Substitutions in a helical minibinder against a RidA family protein

A histidine, its imidazole ring able both to hydrogen-bond and to lie against nonpolar groups, is the most distinctive residue of the site considered here. It belongs to a helix of a RidA family protein from Actinomadura rubrisoli, beside a loop rich in acidic residues. The binder is a helical protein of 73 residues. Every structure and outcome below is a prediction, with no measured affinity behind it.

Target sequence: MHPYTPVRRAGDLLFVSGQLGVDDQGELPGDITAETHLAFANLRGQLEQHGAGLSDVVKVTVYLGDLADRAEFDPIYADYFREPRPARTCIEAGALPFGARVEFEAVAYLPG

Starting binder: DRMSKREYRRRIARLVDLLMEFRRLARASGSPELAREYRSLFREFLQAARNKDNPEMRRLLRRLRRAIRRLRQ

Folding the sequences together gives this model.
Amino acid sequence: MHPYTPVRRAGDLLFVSGQLGVDDQGELPGDITAETHLAFANLRGQLEQHGAGLSDVVKVTVYLGDLADRAEFDPIYADYFREPRPARTCIEAGALPFGARVEFEAVAYLPG
Amino acid sequence: DRMSKREYRRRIARLVDLLMEFRRLARASGSPELAREYRSLFREFLQAARNKDNPEMRRLLRRLRRAIRRLRQ
């Protein structure tokens, strides 16, 4: 049981908690490319449980353990979030859970 | 080792897509054997990614494709 709700609906908006590139066992691949793809797979899975997809995402906040990873992160991100892209904030965090290299949270707009 | 960053990104994307598809099929089946196979495949993927082991990633890609075809029959 988590001390938070993974996805919370408020009207037409879905607020999705931070997604990490971990499996069910909390294991990480240890490189930004693999972690980013896994985090997107987890985000997609959370959205699908509520009838949404990546195209419904309107805002993303990205936390990187090291801003130097942004150069490798951004091309992957852009392949998942095609035009029109969500609004985005990207910052460096002091530490992320499990020692992860990336975490991101999302807000989706899903009317009805 | 000598794979471009672009090739590596595509290889990893493909592997993750196939791993997620296998997981979905395994969960839908209710098979403990397929659940164990998924966990084994995922551990192999983590190892290959940690080691930047391109031959192992290619081998894993082929295994995943065959396994998914088998499950869809």
């Amino acid at each position: 049981m988590h001390p938070y709700t993974p996805v919370r609906r408020a009207g037409d908006l879905l607020f999705v908690s931070g997604q990490l590139g971990v499996d069910d066992q909390g294991e990480l691949p240890g490189d930004i490319t693999a972690e980013t793809h896994l985090a997107f797979a987890n985000l997609r899975g959370q959205l699908e449980q509520h009838g949404a997809g990546l195209s419904d995402v309107v805002k993303v906040t990205v936390y990187l353990g090291d801003l130097a990873d942004r150069a490798e992160f951004d091309p992957i991100y852009a392949d998942y979030f095609r035009e029109p892209r969500p609004a985005r904030t990207c910052i460096e965090a002091g530490a992320l859970p499990f020692g992860a290299r990336v975490e991101f949270e999302a807000v989706a707009y899903l009317p009805g | 080792d000598r794979m471009s960053k672009r090739e590596y990104r595509r290889r990893i994307a493909r592997l993750v897509d196939l791993l997620m598809e296998f997981r979905r099929l395994a969960r839908a089946s209710g098979s403990p054997e397929l659940a164990r196979e998924y966990r084994s495949l995922f551990r192999e993927f983590l190892q290959a990614a940690r080691n930047k082991d391109n031959p192992e990633m290619r081998r894993l890609l082929r295994r995943l494709r065959r396994a998914i075809r088998r499950l869809r029959q």

In the starting model, the binder's first helix lies along the target helix that carries Thr33, Ala34, His37, Leu38 and Ala41. Its second helix meets the target loop around Asp23, Glu27 and Pro29. Each round alters the running best and is compared with it.

Round 1. Arg39 to Lys, in the binder's second helix, ranks about level with the starting design. Neither side chain keeps a steady contact with the target, and the positive charge is preserved, so the interface has little to register. The substitution is not kept.

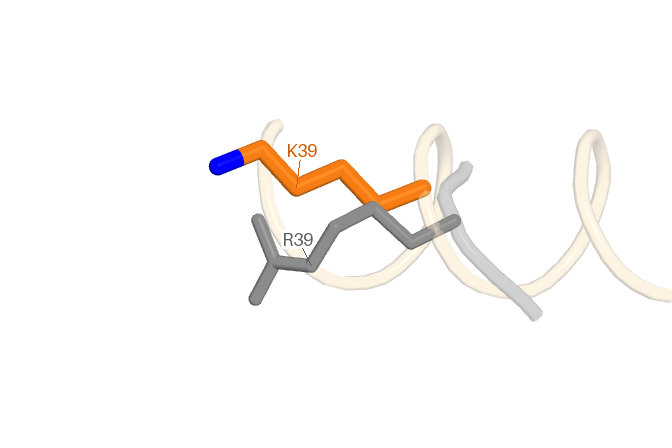
Arg39 to Lys, with the old side chain in gray and the new in orange; target residues, blue in these close-ups, are too distant to appear here. Here and below, any dashes link polar atoms that lie close in one sampled model; only those that persist from model to model count as bonds in the text.

Round 2. Glu56 to Ala and Met57 to Thr together are predicted to boost binding greatly. Both lie in the binder's third helix, and neither position has a lasting target contact before or after. Elsewhere, the binder's Phe45 comes to rest against target Ala34, adding nonpolar contact. The third helix may influence how the second is presented, but this is an inference, and the two substitutions cannot be credited separately. Both are carried forward in the new running best.

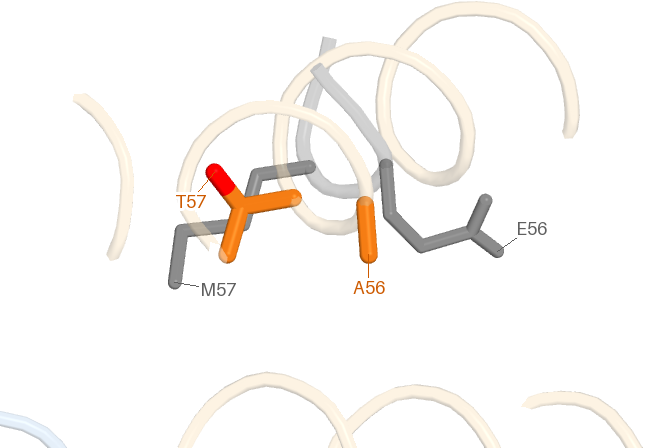
Glu56 to Ala and Met57 to Thr, with no target residue near enough to draw.

Round 3. With Pro55 to Asp, predicted binding is essentially unchanged. The position is in the third helix, where neither proline nor aspartate engages the target. Exchanging a rigid ring for a negative charge appears to be tolerated here, and the running best stands.

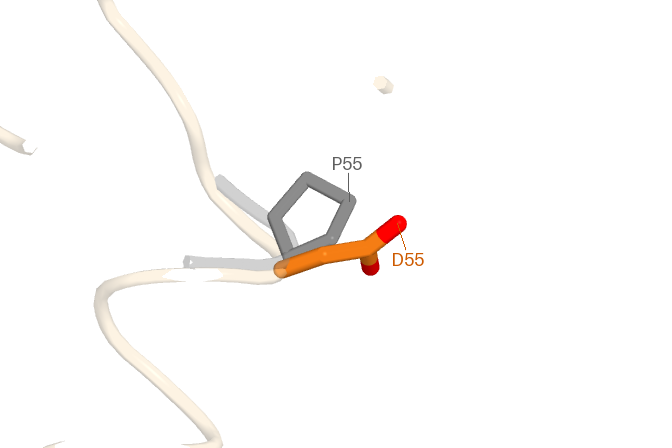
Pro55 to Asp, with no target residue within range.

Round 4. Arg27 to Asp performs on a par with the running best in silico. This first-helix arginine forms a salt bridge with target Asp24 in the starting model, but only grazes it in the running best, and the aspartate has no steady partner. Since even charge reversal is tolerated, this contact probably contributes little. Arg27 stays.

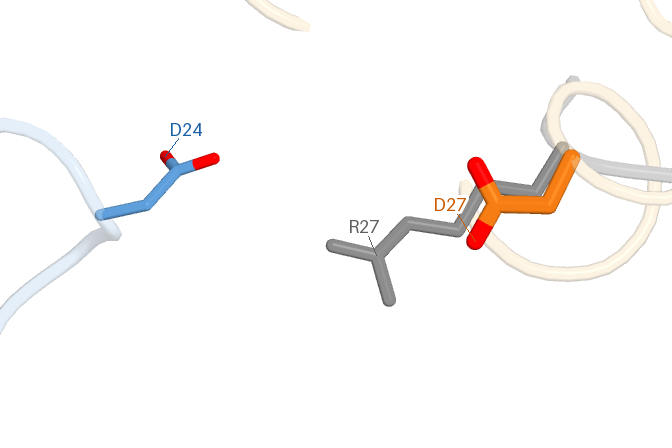
Arg27 to Asp, shown with target Asp24.

Round 5. Ala13 to Leu, combined with Phe42 to Asn, ranks far worse. In the running best, Ala13 of the first helix sits against target His37, and Phe42 of the second lies against target Asp23 and Leu38. The variant cannot be placed on the target with confidence, so its contacts are unknown. Leucine may crowd the histidine, and the smaller, polar asparagine may be poor cover for Leu38. Either could account for the decline, and both are discarded.

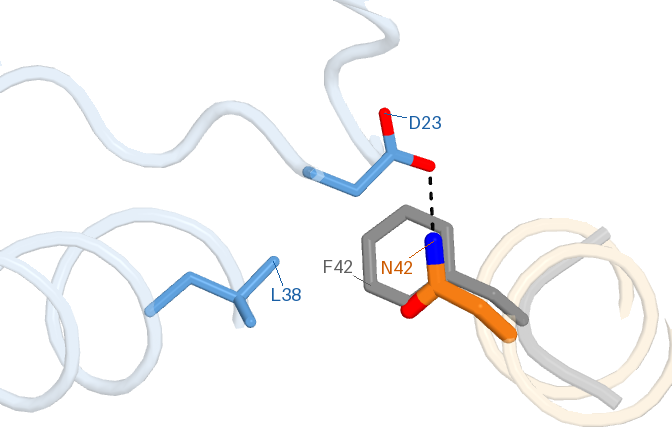
Phe42 to Asn, shown with target Asp23 and Leu38.

Round 6. The pairing of Lys5 to Met and Arg23 to Glu is predicted to diminish binding sharply. Both positions are in the first helix. Lys5 brushes target Glu72, and the methionine brushes both Glu72 and Thr33, while the glutamate loses the faint contact of Arg23 with target Asn42. Such marginal contacts do not explain so large a decline. Removing two positive charges and adding a negative one may be unfavorable near an acidic site, although the share of each substitution is unknown. Neither is retained.

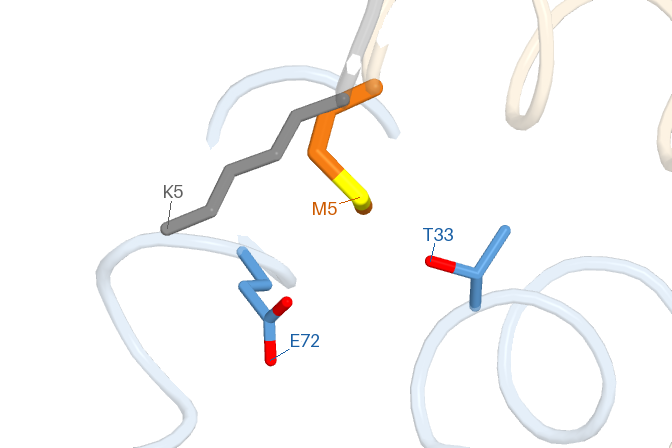
Lys5 to Met, shown with target Thr33 and Glu72.

Round 7. Arg43 to Lys with Arg58 to Ala leaves the ranking much as it was. These positions, in the second and third helices respectively, have no steady hold on the target in either design. The binder can evidently spare a positive charge away from the interface, and the running best is unchanged.

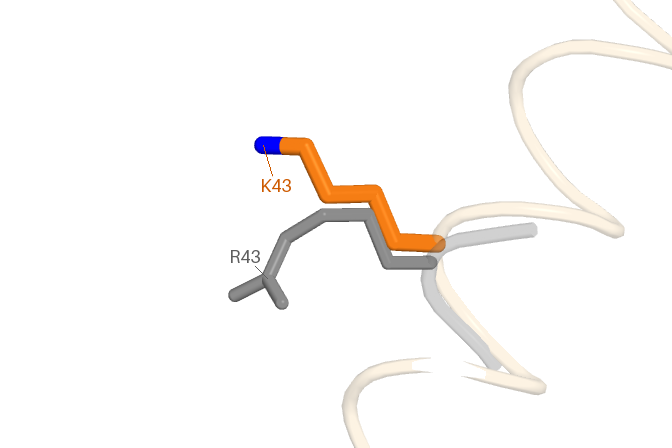
Arg43 to Lys, with no target residue close enough to show.

Round 8. Leu46 to Ile neither outperforms nor underperforms the running best in silico. From the second helix, leucine lies across target Glu27, Leu28 and Pro29, whereas isoleucine keeps the last two and loses Glu27. Nonpolar contact with the leucine and proline of this loop seems sufficient, and either isomer supplies it. Leu46 is retained.

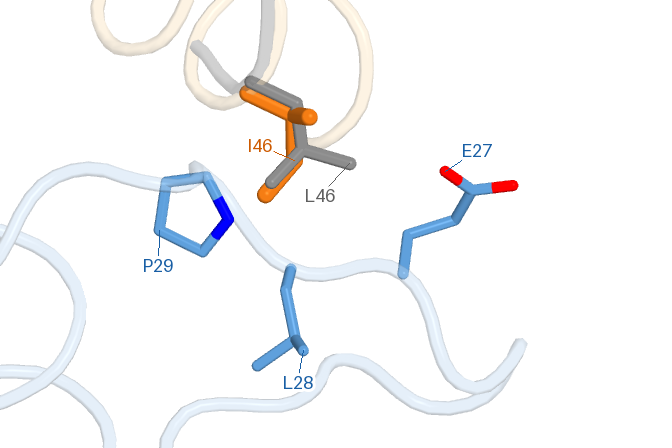
Leu46 to Ile, shown with target Glu27, Leu28 and Pro29.

Round 9. Ala13 to Leu, now with Arg50 to Tyr, underperforms by a wide margin in silico. Arg50, in the second helix, donates a hydrogen bond to the backbone of target Leu28 and leans on Pro29, while Ala13 meets His37. No reliable binding arrangement emerges for the variant. A rigid tyrosine may be unable to reproduce the arginine's hydrogen bond, but Leu13 also accompanied the decline in round 5 and could be responsible alone. The pair is dropped.

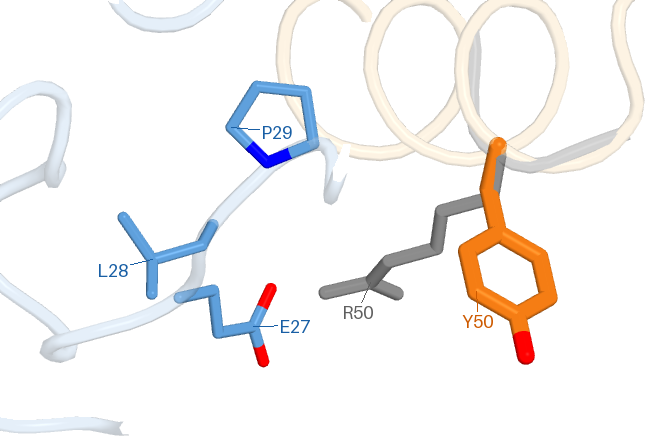
Arg50 to Tyr, with the variant laid onto the earlier design's pose beside target Glu27, Leu28 and Pro29.

Round 10. Tyr8 to Phe together with Ala13 to Asp ranks far below the running best. Tyr8, in the first helix, hydrogen-bonds to target Asp31 and rests against both Asp31 and Thr33. The variant's position on the target is uncertain, but phenylalanine necessarily lacks the hydroxyl for that bond, and aspartate brings bulk and charge to the place where alanine meets His37. The two possible costs cannot be separated, and neither substitution is kept.

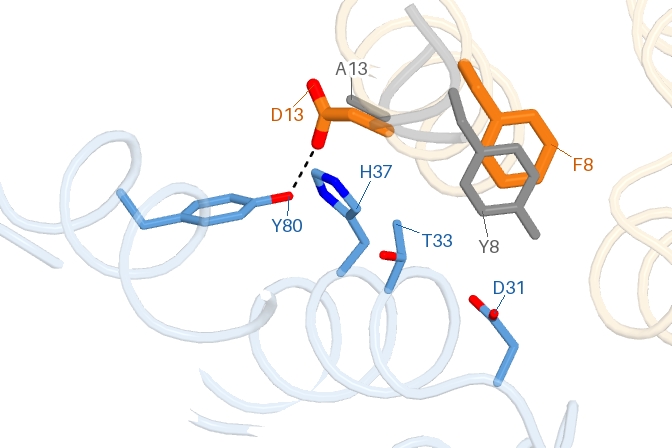
Ala13 to Asp and Tyr8 to Phe, shown with target Asp31, Thr33, His37 and Tyr80.

Round 11. On its own, Tyr8 to Ser is predicted to diminish binding severely. The complex is no longer modelled with confidence, and here the loss belongs to one position. Serine has a hydroxyl, but it is probably too short to reach target Asp31, and it has no ring to cover Asp31 and Thr33. Tyrosine, which offers both reach and surface, remains.

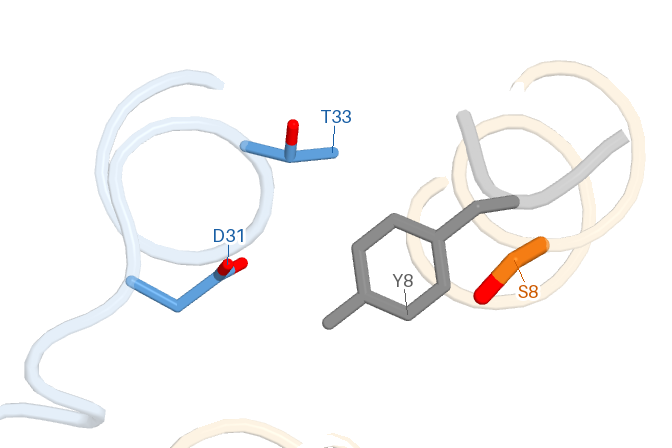
Tyr8 to Ser, with the variant laid onto the earlier design's pose beside target Asp31 and Thr33.

Round 12. Ile12 to Val makes no appreciable difference to predicted binding. This first-helix residue nestles among target Thr33, Ala34 and His37, and valine keeps all of those contacts. The shared branched, nonpolar shape appears to matter more than isoleucine's extra carbon. The running best keeps Ile12.

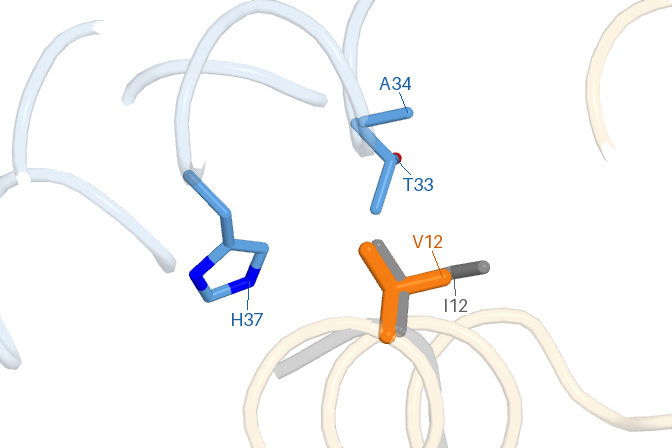
Ile12 to Val, shown with target Thr33, Ala34 and His37.

Round 13. A variant carrying Met20 to Val and Arg50 to Ile ranks much worse. Met20 extends from the first helix to target Ala41, and Arg50 holds the target loop at Leu28 and Pro29. The variant has no dependable docked structure. Valine may fall short of Ala41, and the isoleucine side chain cannot hydrogen-bond to the Leu28 backbone. Both replacements of Arg50 thus accompany large declines, though neither isolates it. The running best stands.

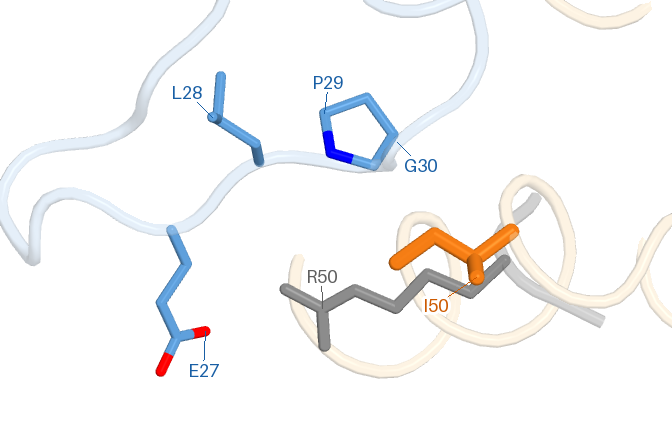
Arg50 to Ile, with the variant laid onto the earlier design's pose beside target Glu27, Leu28, Pro29 and Gly30.

Round 14. Ala13 to Gly outperforms the running best in silico. Where alanine presses against target His37, glycine makes only light contact, and the binder's Lys5 and Arg9 both gain salt bridges with target Glu72. Removing the methyl group may let the first helix settle more favorably over the histidine, despite glycine's usual cost to helix stability. Limited room here would also fit the declines seen with leucine and aspartate, although each came with a second substitution. Gly13 is carried forward.

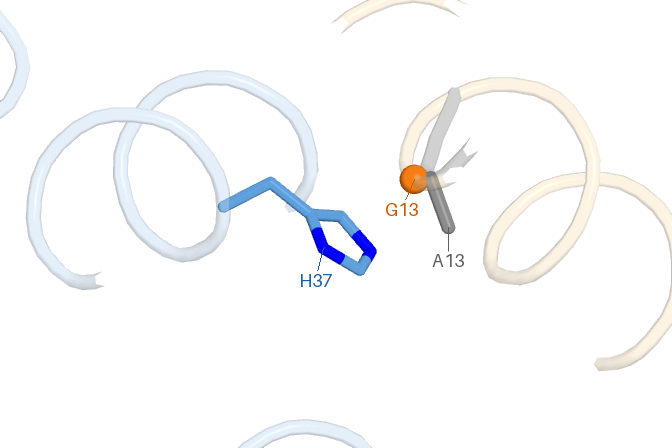
Ala13 to Gly, shown with target His37.

Round 15. Asp17 to Ala with Lys52 to Arg ranks about the same as the new running best. In the first helix, alanine gives up the aspartate's glancing contact with target Arg44. At position 52, in a binder loop, arginine preserves the lysine's salt bridge with target Asp31, suggesting that either positive side chain serves. The bridge from Lys5 to target Glu72 disappears without an evident net cost. Neither substitution is adopted.

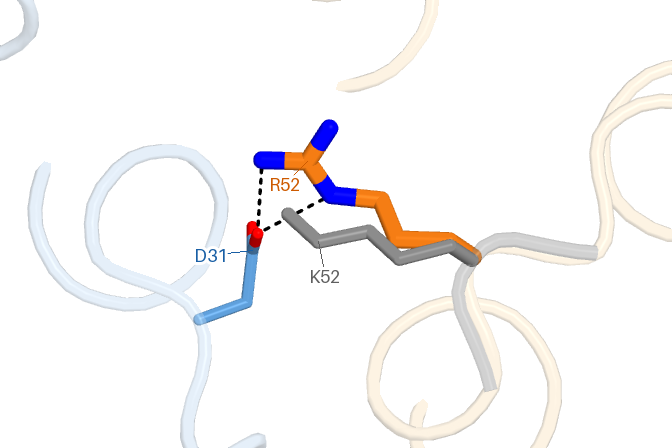
Lys52 to Arg, shown with target Asp31.

Round 16. For Arg6 to Lys, predicted binding holds steady. Neither residue at this first-helix position has a persistent target contact, although the nearby Arg9 loses its salt bridge with target Glu72. Taken with round 15, this suggests that neither bridge to Glu72 is essential individually. The substitution is not kept.

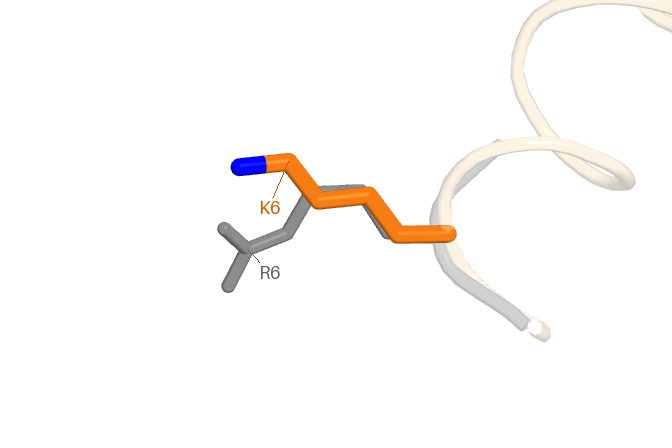
Arg6 to Lys, with no target residue near enough to appear.

The best design overall is that of round 14, which carries Ala13 to Gly, Glu56 to Ala and Met57 to Thr. It ranks far better than the start, and its interface is predicted with confidence.

Final binder: DRMSKREYRRRIGRLVDLLMEFRRLARASGSPELAREYRSLFREFLQAARNKDNPATRRLLRRLRRAIRRLRQ

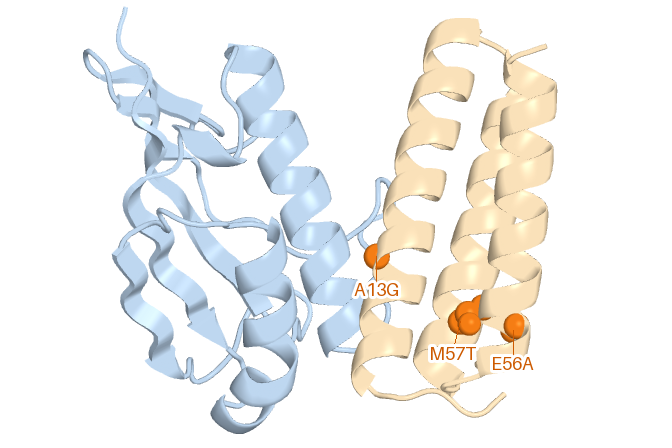
The whole final complex, with the target in pale blue, the binder in pale orange and the side chains that differ from the start as orange spheres.

The predictions favor a binder that lays nonpolar side chains along the target's His37 helix while leaving room for the histidine itself. Glycine is preferred at binder position 13, with isoleucine or valine at 12. Val16 covers target His37 and Leu38, Met20 meets Ala41, Phe42 meets Asp23 and Leu38, and Phe45 meets Ala34, although none of these four binder residues is tested alone. Alanine at 56 and threonine at 57 are favored as a pair, apparently through an indirect effect.

Along the target loop, the predictions favor tyrosine at binder position 8 for Asp31 and Thr33, leucine or isoleucine at 46 for Pro29, and probably arginine at 50 for the Leu28 backbone. Positive side chains complement the acidic rim in the final model: Lys5 and Arg9 pair with target Glu72, Arg23 and Arg27 with Asp24, and lysine or arginine at 52 with Asp31, though several of these bridges appear individually dispensable. The clearest single change to avoid is shortening Tyr8 to serine. Paired substitutions also caution against enlarging position 13, making Phe42 polar, shortening Met20, replacing Arg50, or removing the positive charges at 5 and 23 together.